The target is a pentapeptide repeat-containing protein from Nostoc sp., possibly a single domain of it: MPANLSNADLSYSIMTNTNLVGAFYNSETIFPNGTDLSKAIYLDSGANLSNIFFTKINLSRVNLSNTNLSNSILKYIDLSYANLSNANLTNANLEGAILDGANLEGAIFCTTIMPNGSVRNN

The starting binder is a helical minibinder of 91 residues: MTEEEKRERRERLRSEALNILSQIYDEADDDELEEEIEMLAHLVRRAEDDPGDAREALEMARRIAKKSRKNPDLYRDVEEILKGLIKLSED

Predicted structure:
Amino acid sequence: MPANLSNADLSYSIMTNTNLVGAFYNSETIFPNGTDLSKAIYLDSGANLSNIFFTKINLSRVNLSNTNLSNSILKYIDLSYANLSNANLTNANLEGAILDGANLEGAIFCTTIMPNGSVRNN
Amino acid sequence: MTEEEKRERRERLRSEALNILSQIYDEADDDELEEEIEMLAHLVRRAEDDPGDAREALEMARRIAKKSRKNPDLYRDVEEILKGLIKLSED
Repeated sequence: MPANLSNADLSYSIMTNTNLVGAFYNSETIFPNGTDLSKAIYLDSGANLSNIFFTKINLSRVNLSNTNLSNSILKYIDLSYANLSNANLTNANLEGAILDGANLEGAIFCTTIMPNGSVRNN
Repeated sequence: MTEEEKRERRERLRSEALNILSQIYDEADDDELEEEIEMLAHLVRRAEDDPGDAREALEMARRIAKKSRKNPDLYRDVEEILKGLIKLSED
């Protein structure tokens, strides 16, 4: 499972030679100086998350407004109460995802596989 | 092939690889394989930006395939796609 570092305060952590491949963080995450984030995933409003592979993870209540989620695999993801306003879900696969309470206002659905397996075009 | 055509080809190959990895993930019956497929998918996603990541993804796919008793054809398909991505990055 990729590490979820969202909202974490790691300012006093020893992270020398830590492998952050596939870990995700947001604007609230605090890293020690010099942490290499080149292989980690920024997961917050406006992020480019095209082609992301997020299966069976819990992102309930996360802010993903205005994100590019095109061509992503989001199967069985928990996005309950998440903010997906104006997100681009073109060609995204949400099969089995939980969207209860999510804000989908302005989101783009084009050839999007919805939680029940049906294809949605706005 | 124009640069726009190469970019579109790379995107289609990357998307195809991720769809195949999703199928392998669905059939995985242990947590370690699931985690490995997630990491491999991350490298495949990065392959558009860095041909070194495509080569790393190919090496990882081969290691996973050697350990797996399931889906040899799907791993072979992923490996061929990754080879194609590497070639497009070299042209």

The site is made of target loops. Binder Ser22 and Tyr25 on helix 1, with Glu38 and Ala41 on helix 2, gather around target Phe53. Binder His42 and Arg45 hydrogen bond to the target's backbone, while binder Asp26, Glu34 and Asp53 pair with target Lys75, Lys56 and Lys39, respectively. All structures and outcomes here are computed predictions about the interface, not measurements. Each variant is built on the working design, the best one so far.

The first variant changes leucine 18 to lysine, leucine 21 to alanine and glutamate 56 to aspartate, and is predicted to bind far less avidly than the start. Binder Leu18 originally rests on target Asn51, and binder Leu21 grazes target Phe53. The variant cannot be placed reliably, so lost hydrophobic surface is only a possible cause.

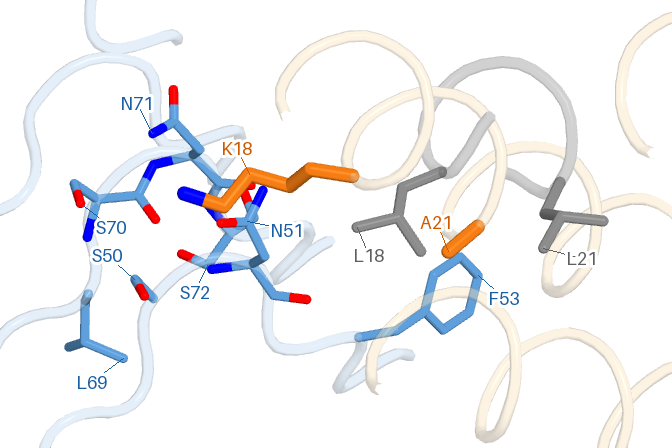
Leucine 18 to lysine and leucine 21 to alanine are overlaid on the earlier pose near target Asn51 and Phe53, with old side chains gray, new ones orange and target residues blue. In every panel, a dashed line is a polar contact in that particular model; some don't hold up in repeat predictions, and the text doesn't count them.

Leucine 18 to arginine with tyrosine 25 to glutamine is a probable large impairment. The pair removes the leucine on target Asn51 and the ring lying across target Phe53, Thr55 and Lys56. No dependable pose emerges, and either loss could be responsible.

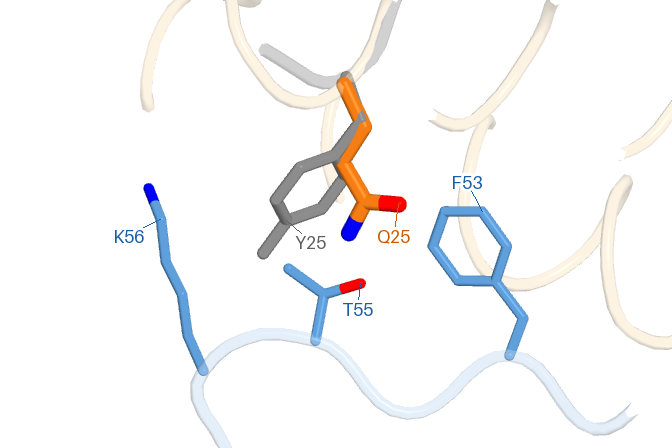
Tyrosine 25 to glutamine is overlaid on the earlier pose beside target Phe53, Thr55 and Lys56.

With tyrosine 25 to phenylalanine and glutamate 38 to glutamine, the binder is predicted to hold more tightly. Binder Phe25 keeps the tyrosine's packing, suggesting that the hydroxyl is dispensable. Binder Gln38 stays on target Phe53 and adds a hydrogen bond to the backbone of target Thr55; an amide can donate such bonds as well as accept them. Although binder Glu11 loses its hydrogen bonds, this becomes the working design.

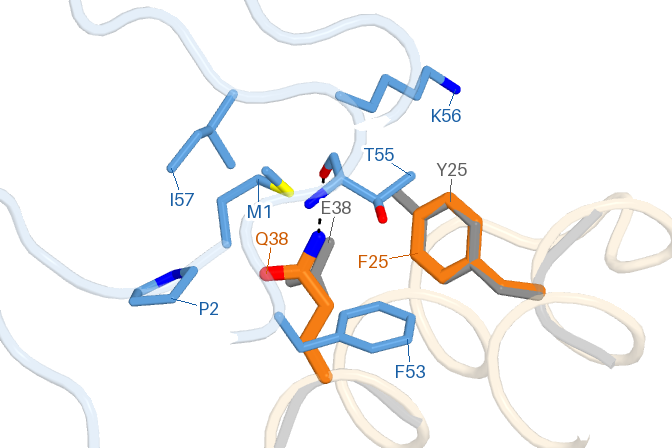
Tyrosine 25 to phenylalanine and glutamate 38 to glutamine appear with target Phe53, Thr55 and Lys56.

For serine 22 to valine, aspartate 26 to serine and arginine 45 to lysine, predicted binding strength shrinks sharply. In the working design, binder Ser22 and Asp26 hold target Lys75, and binder Arg45 bonds to the backbone of target Asn48 and Ser50. Disturbing both polar anchors may be why no convincing complex is found.

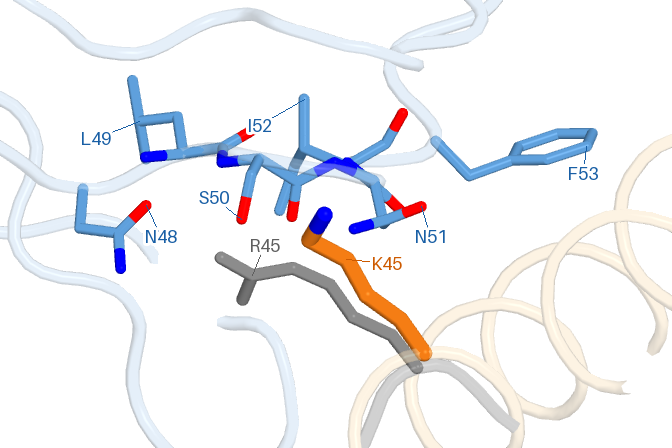
Arginine 45 to lysine is overlaid on the earlier pose along target Asn48 through Phe53.

The variant with phenylalanine 25 to leucine, glutamate 35 to aspartate and glutamate 56 to lysine is expected to bind far less avidly. Binder Leu25 no longer reaches target Lys56, and the shorter binder Asp35 nearly lets go of target Met1. The charge reversal at binder position 56 also removes a salt bridge to target Lys39.

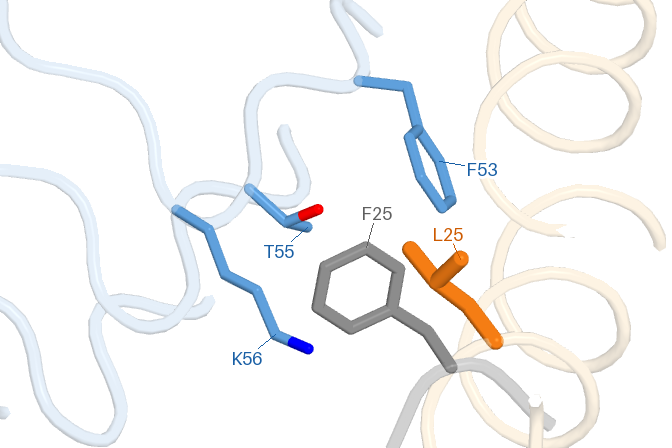
Phenylalanine 25 to leucine is shown against target Phe53, Thr55 and Lys56.

Leucine 21 to phenylalanine with arginine 45 to glutamine is a probable impairment. Binder Phe21 gains packing on target Phe53, but binder Gln45 loses the arginine's backbone hydrogen bonds and touches only target Ile52. The added packing apparently cannot cover the losses.

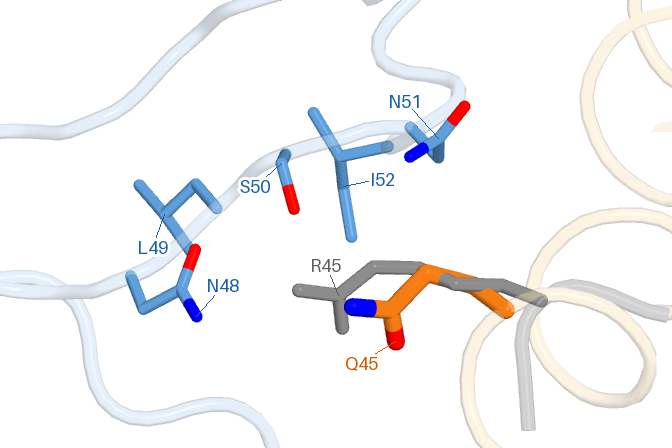
Arginine 45 to glutamine is shown along target Asn48 through Ile52.

After changing glutamate 35 to aspartate, leucine 40 to valine and arginine 45 to tyrosine, the binder is expected to bind about as before. Binder Tyr45 preserves the backbone bond to target Asn48 and the packing on target Leu49, Asn51 and Ile52, so its flat, polar side chain seems a fair substitute. Binder position 40 makes no lasting contact, and binder Asp35 only brushes target Met1. The working design stays.

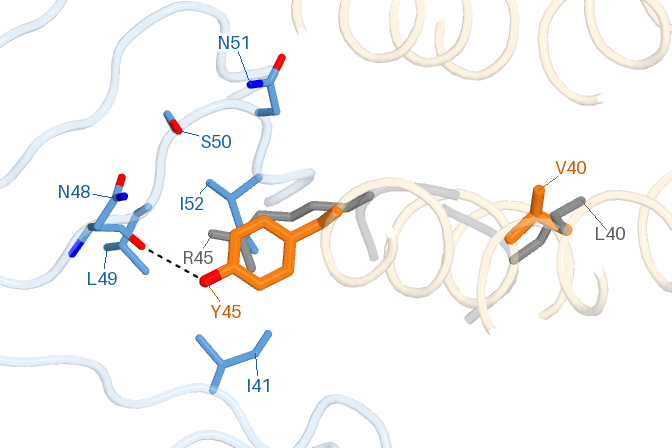
Arginine 45 to tyrosine and leucine 40 to valine appear with target Ile41 and Asn48 through Ile52.

For asparagine 19 to aspartate, leucine 21 to isoleucine and methionine 39 to phenylalanine, computed binding strength falls. Binder Ile21 and Phe39 gain packing on target Phe53 and Val21, respectively, while binder Asp19 remains peripheral and binder Ser22 leaves target Phe53. These contacts do not clearly explain the decline.

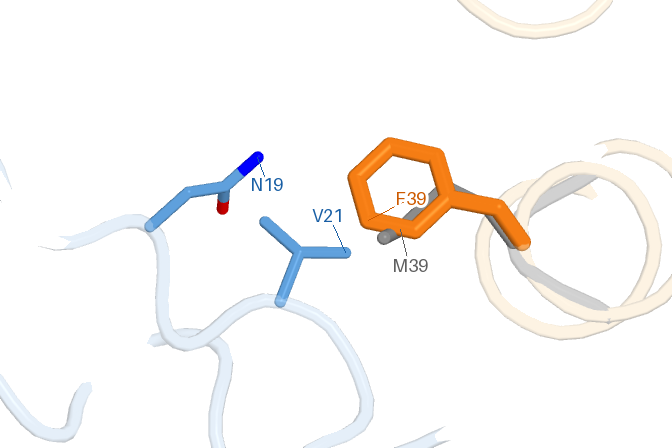
Methionine 39 to phenylalanine is shown near target Asn19 and Val21.

The variant with just leucine 40 to valine and arginine 45 to tyrosine is predicted to bind about as well as the working design, and is not kept. Binder Tyr45 again bonds to target Asn48 and lies along that loop. Since the outcome is alike with or without binder Asp35, the grip of binder Glu35 on target Met1 appears to matter little.

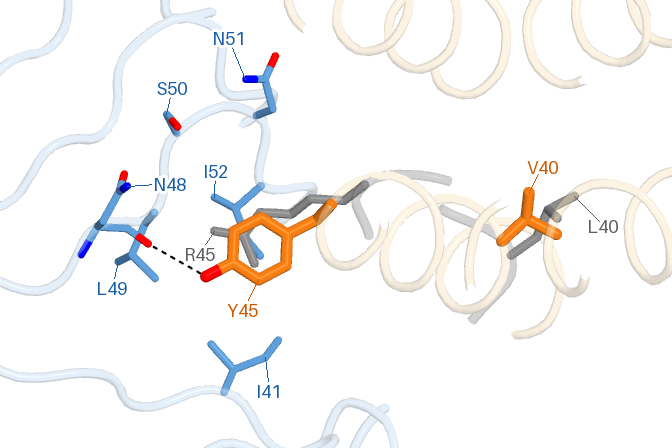
Leucine 40 to valine and arginine 45 to tyrosine are drawn with target Ile41 and Asn48 through Ile52.

Isoleucine 24 to alanine, glutamate 34 to histidine and glutamate 35 to aspartate together are a probable improvement. Local contacts do not explain it: binder position 24 has no steady contact, binder His34 gives up the salt bridge to target Lys56, and binder Asp35 largely releases target Met1. Elsewhere, binder Asp26 gains a hydrogen bond to target Tyr76, and binder Asp50 takes over from Glu56 at target Lys39. All three replacements enter the working design.

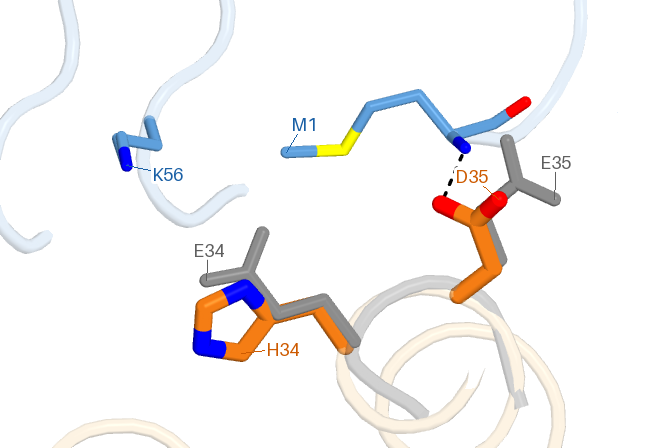
Glutamate 35 to aspartate and glutamate 34 to histidine appear with target Met1 and Lys56.

With arginine 14 to threonine, phenylalanine 25 to glutamate and aspartate 53 to phenylalanine, the binder is predicted to hold far more loosely. Binder Thr14 loses target Asn51, and the salt bridges from binder positions 50 and 53 to target Lys39 disappear. Binder Glu25 hydrogen bonds to target Thr55, but sets a charge against target Phe53, where shedding water is probably costly.

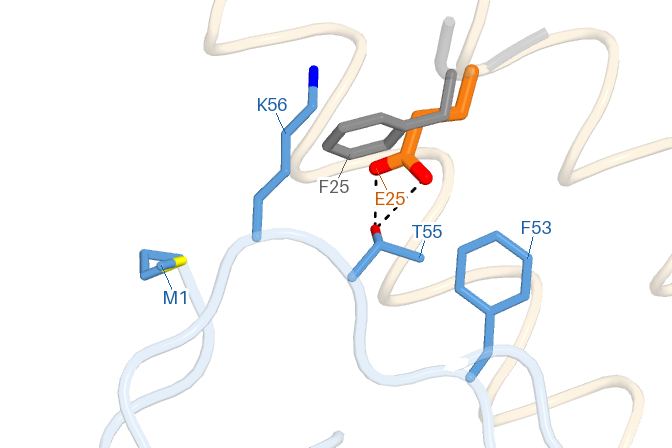
Phenylalanine 25 to glutamate is shown with target Phe53, Thr55 and Lys56.

For alanine 41 to glutamate, arginine 45 to glutamine and aspartate 53 to serine, modelled binding strength drops steeply. No trustworthy pose remains. Binder Glu41 may crowd target Phe53 where alanine fitted, while the other replacements remove the backbone-binding arginine and an acidic partner of target Lys39.

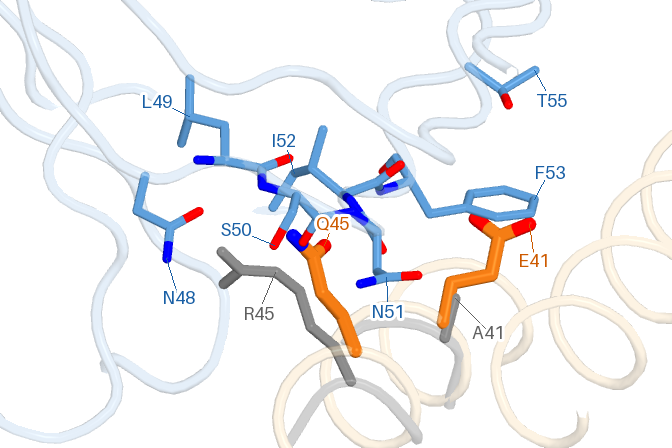
Arginine 45 to glutamine and alanine 41 to glutamate are overlaid on the earlier pose near target Asn48 through Phe53.

The variant with aspartate 26 to leucine, methionine 39 to tyrosine and arginine 46 to tryptophan is predicted to bind less avidly. Binder Leu26 settles against target Thr55, Lys56 and Tyr76, but target Lys75 loses both its salt bridge and its hydrogen bond from binder Ser22. Binder Tyr39 stays on target Val21, and binder Trp46 finds no stable partner. Trading polar pairing for packing seems a poor exchange here.

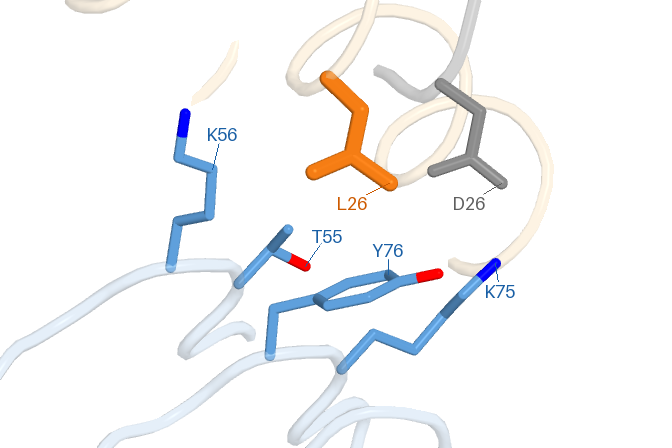
Aspartate 26 to leucine is shown among target Thr55, Lys56, Lys75 and Tyr76.

Leucine 21 to glutamine, alanine 41 to valine and arginine 46 to glutamate make a probable large impairment. Binder Leu21 and Ala41 both touch target Phe53, so added polarity or branched bulk could spoil that fit. Binder Glu46 might be expected to suit target Lys39, but the variant's placement is too uncertain to tell.

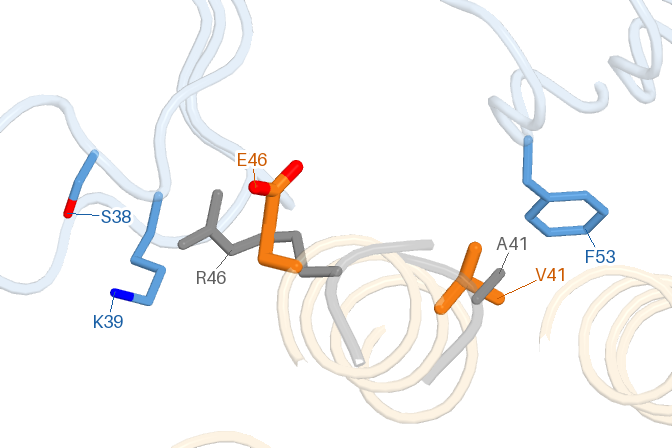
Arginine 46 to glutamate and alanine 41 to valine appear with target Ser38, Lys39 and Phe53.

After changing aspartate 26 to glutamate and arginine 45 to methionine, the binder is expected to bind far more loosely. It has no well-defined pose. Methionine cannot supply arginine's hydrogen bonds to the target backbone, and the longer acid may sit poorly by target Lys75 and Tyr76.

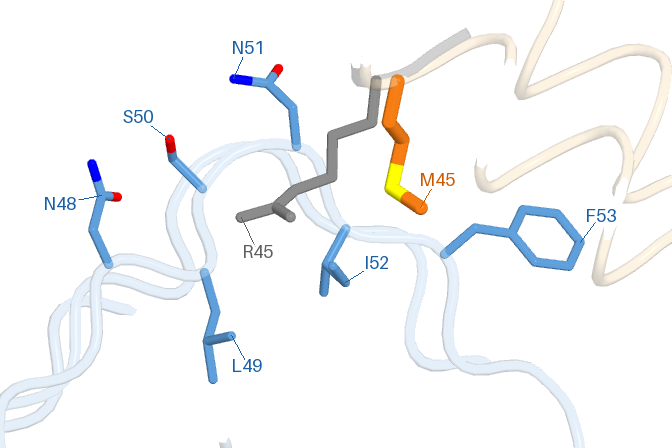
Arginine 45 to methionine is overlaid on the earlier pose along target Asn48 through Phe53.

For aspartate 26 to lysine and glutamine 38 to phenylalanine, predicted binding strength shrinks greatly. Binder Lys26 loses target Lys75 and Tyr76, plausibly through charge repulsion. Binder Phe38 spreads over target Met1, Pro2, Phe53 and Ile57, but forfeits the backbone bond to target Thr55.

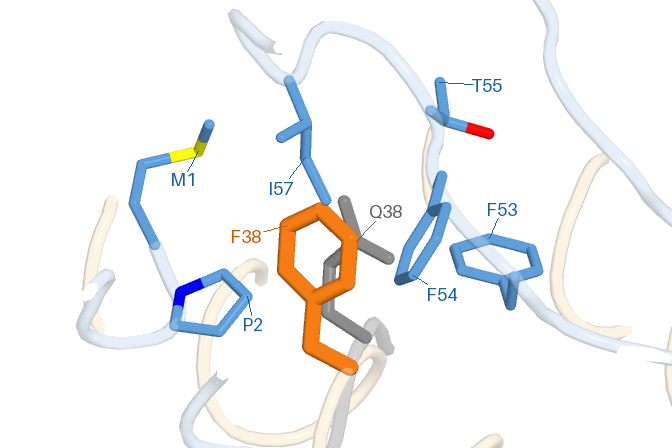
Glutamine 38 to phenylalanine is shown with target Met1, Pro2, Phe53, Thr55 and Ile57.

The variant with aspartate 26 to glutamine, arginine 45 to glutamate and aspartate 50 to phenylalanine is expected to bind far less avidly. It removes acids paired with target Lys75 and Lys39, and a carboxylate at binder position 45 cannot donate hydrogen bonds to backbone carbonyls. Without a reliable pose, these possible causes remain inferences.

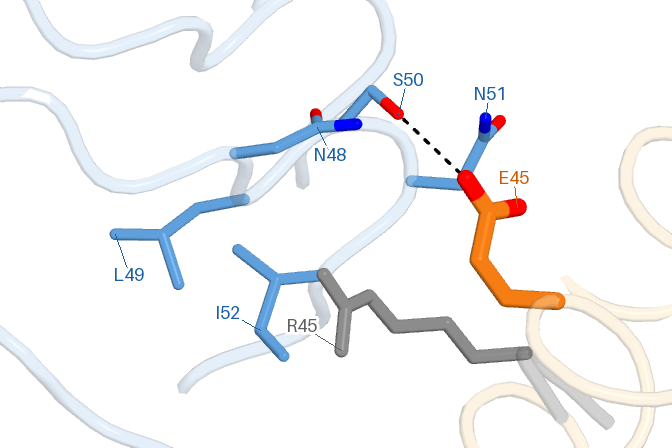
Arginine 45 to glutamate is overlaid on the earlier pose beside target Asn48 through Ile52.

Histidine 34 to glutamate, alanine 41 to glycine and arginine 46 to leucine are a probable improvement. Binder Glu34 restores the salt bridge to target Lys56. Binder Leu46 gives up a backbone bond to target Ser38 but rests on target Lys39 without arginine's like charge. Binder Gly41 and Phe25 draw away from target Phe53 as binder Leu18 meets it, and Phe25 gains target Tyr76. Better charge matching may explain the gain, though no replacement is isolated. All three are carried forward.

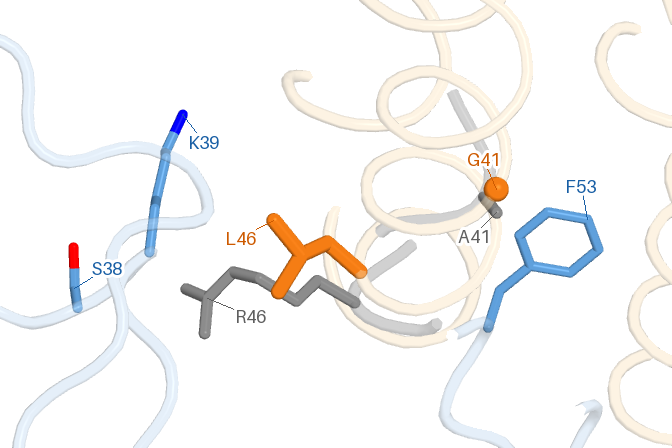
Arginine 46 to leucine and alanine 41 to glycine appear with target Ser38, Lys39 and Phe53.

With aspartate 31 to asparagine, isoleucine 37 to leucine and methionine 39 to isoleucine, the binder is predicted to bind much as before. Binder Asn31 loses a salt bridge to target Lys56, binder Leu37 eases off target Phe53, and binder His42 drops its bond to target Gly22. New packing of binder Ile39 on target Pro2 and binder Leu43 on target Val21 may compensate. The working design is unchanged.

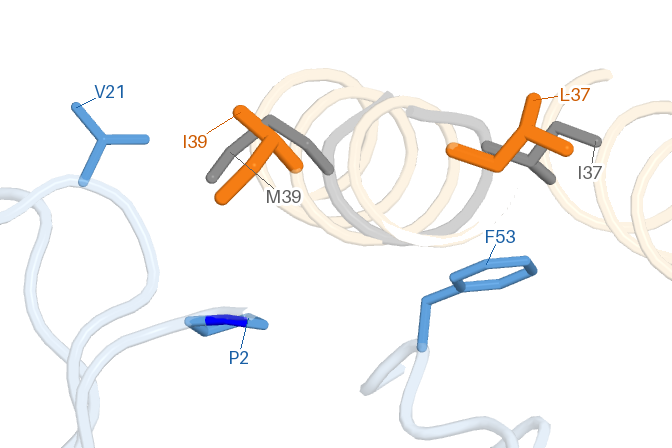
Methionine 39 to isoleucine and isoleucine 37 to leucine appear with target Pro2, Val21 and Phe53.

The best design overall differs from the start by Ala24, Phe25, Asp35, Gln38, Gly41 and Leu46. It has a confidently modelled interface and is predicted to bind far better than the starting binder: MTEEEKRERRERLRSEALNILSQAFDEADDDELEDEIQMLGHLVRLAEDDPGDAREALEMARRIAKKSRKNPDLYRDVEEILKGLIKLSED

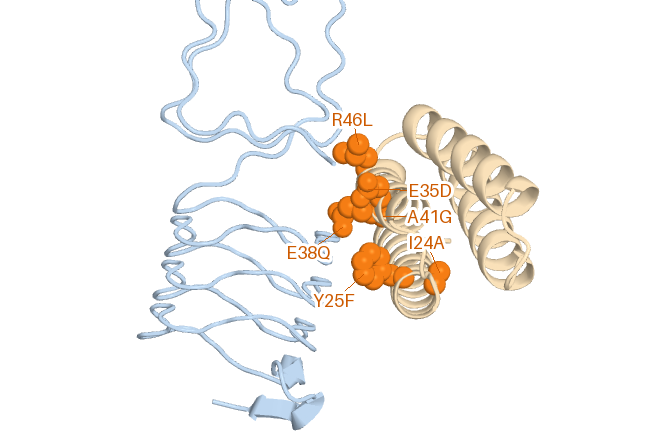
The final complex shows the target in pale blue and the binder in pale orange, with side chains that differ from the start as orange spheres.

The predictions favor a binder that surrounds target Phe53 with aliphatic side chains, here Leu18, Leu21 and Ile37, and keeps its own position 41 very small. They favor an aromatic ring at binder position 25, against target Thr55, Lys56 and Tyr76. The target's loop backbone calls for hydrogen bonding partners: binder Gln38 for target Phe53 and Thr55, binder His42 for target Gly22 and Lys39, and binder Arg45 for target Asn48 and Ser50, with tyrosine a tolerated alternative to that arginine.

They also favor acids facing the target's lysines: binder Asp26, helped by Ser22, at target Lys75; binder Asp31 and Glu34 at target Lys56; and binder Asp53 and Glu56 at target Lys39, with neutral binder Leu46 alongside. Because the replacements come in groups, the cautions are inferences. On the binder, the predictions argue against replacing Asp26, putting a positive charge at 18, removing the ring at 25, enlarging 41 or surrendering the backbone hydrogen bonding at 45, even when extra hydrophobic contact comes in return.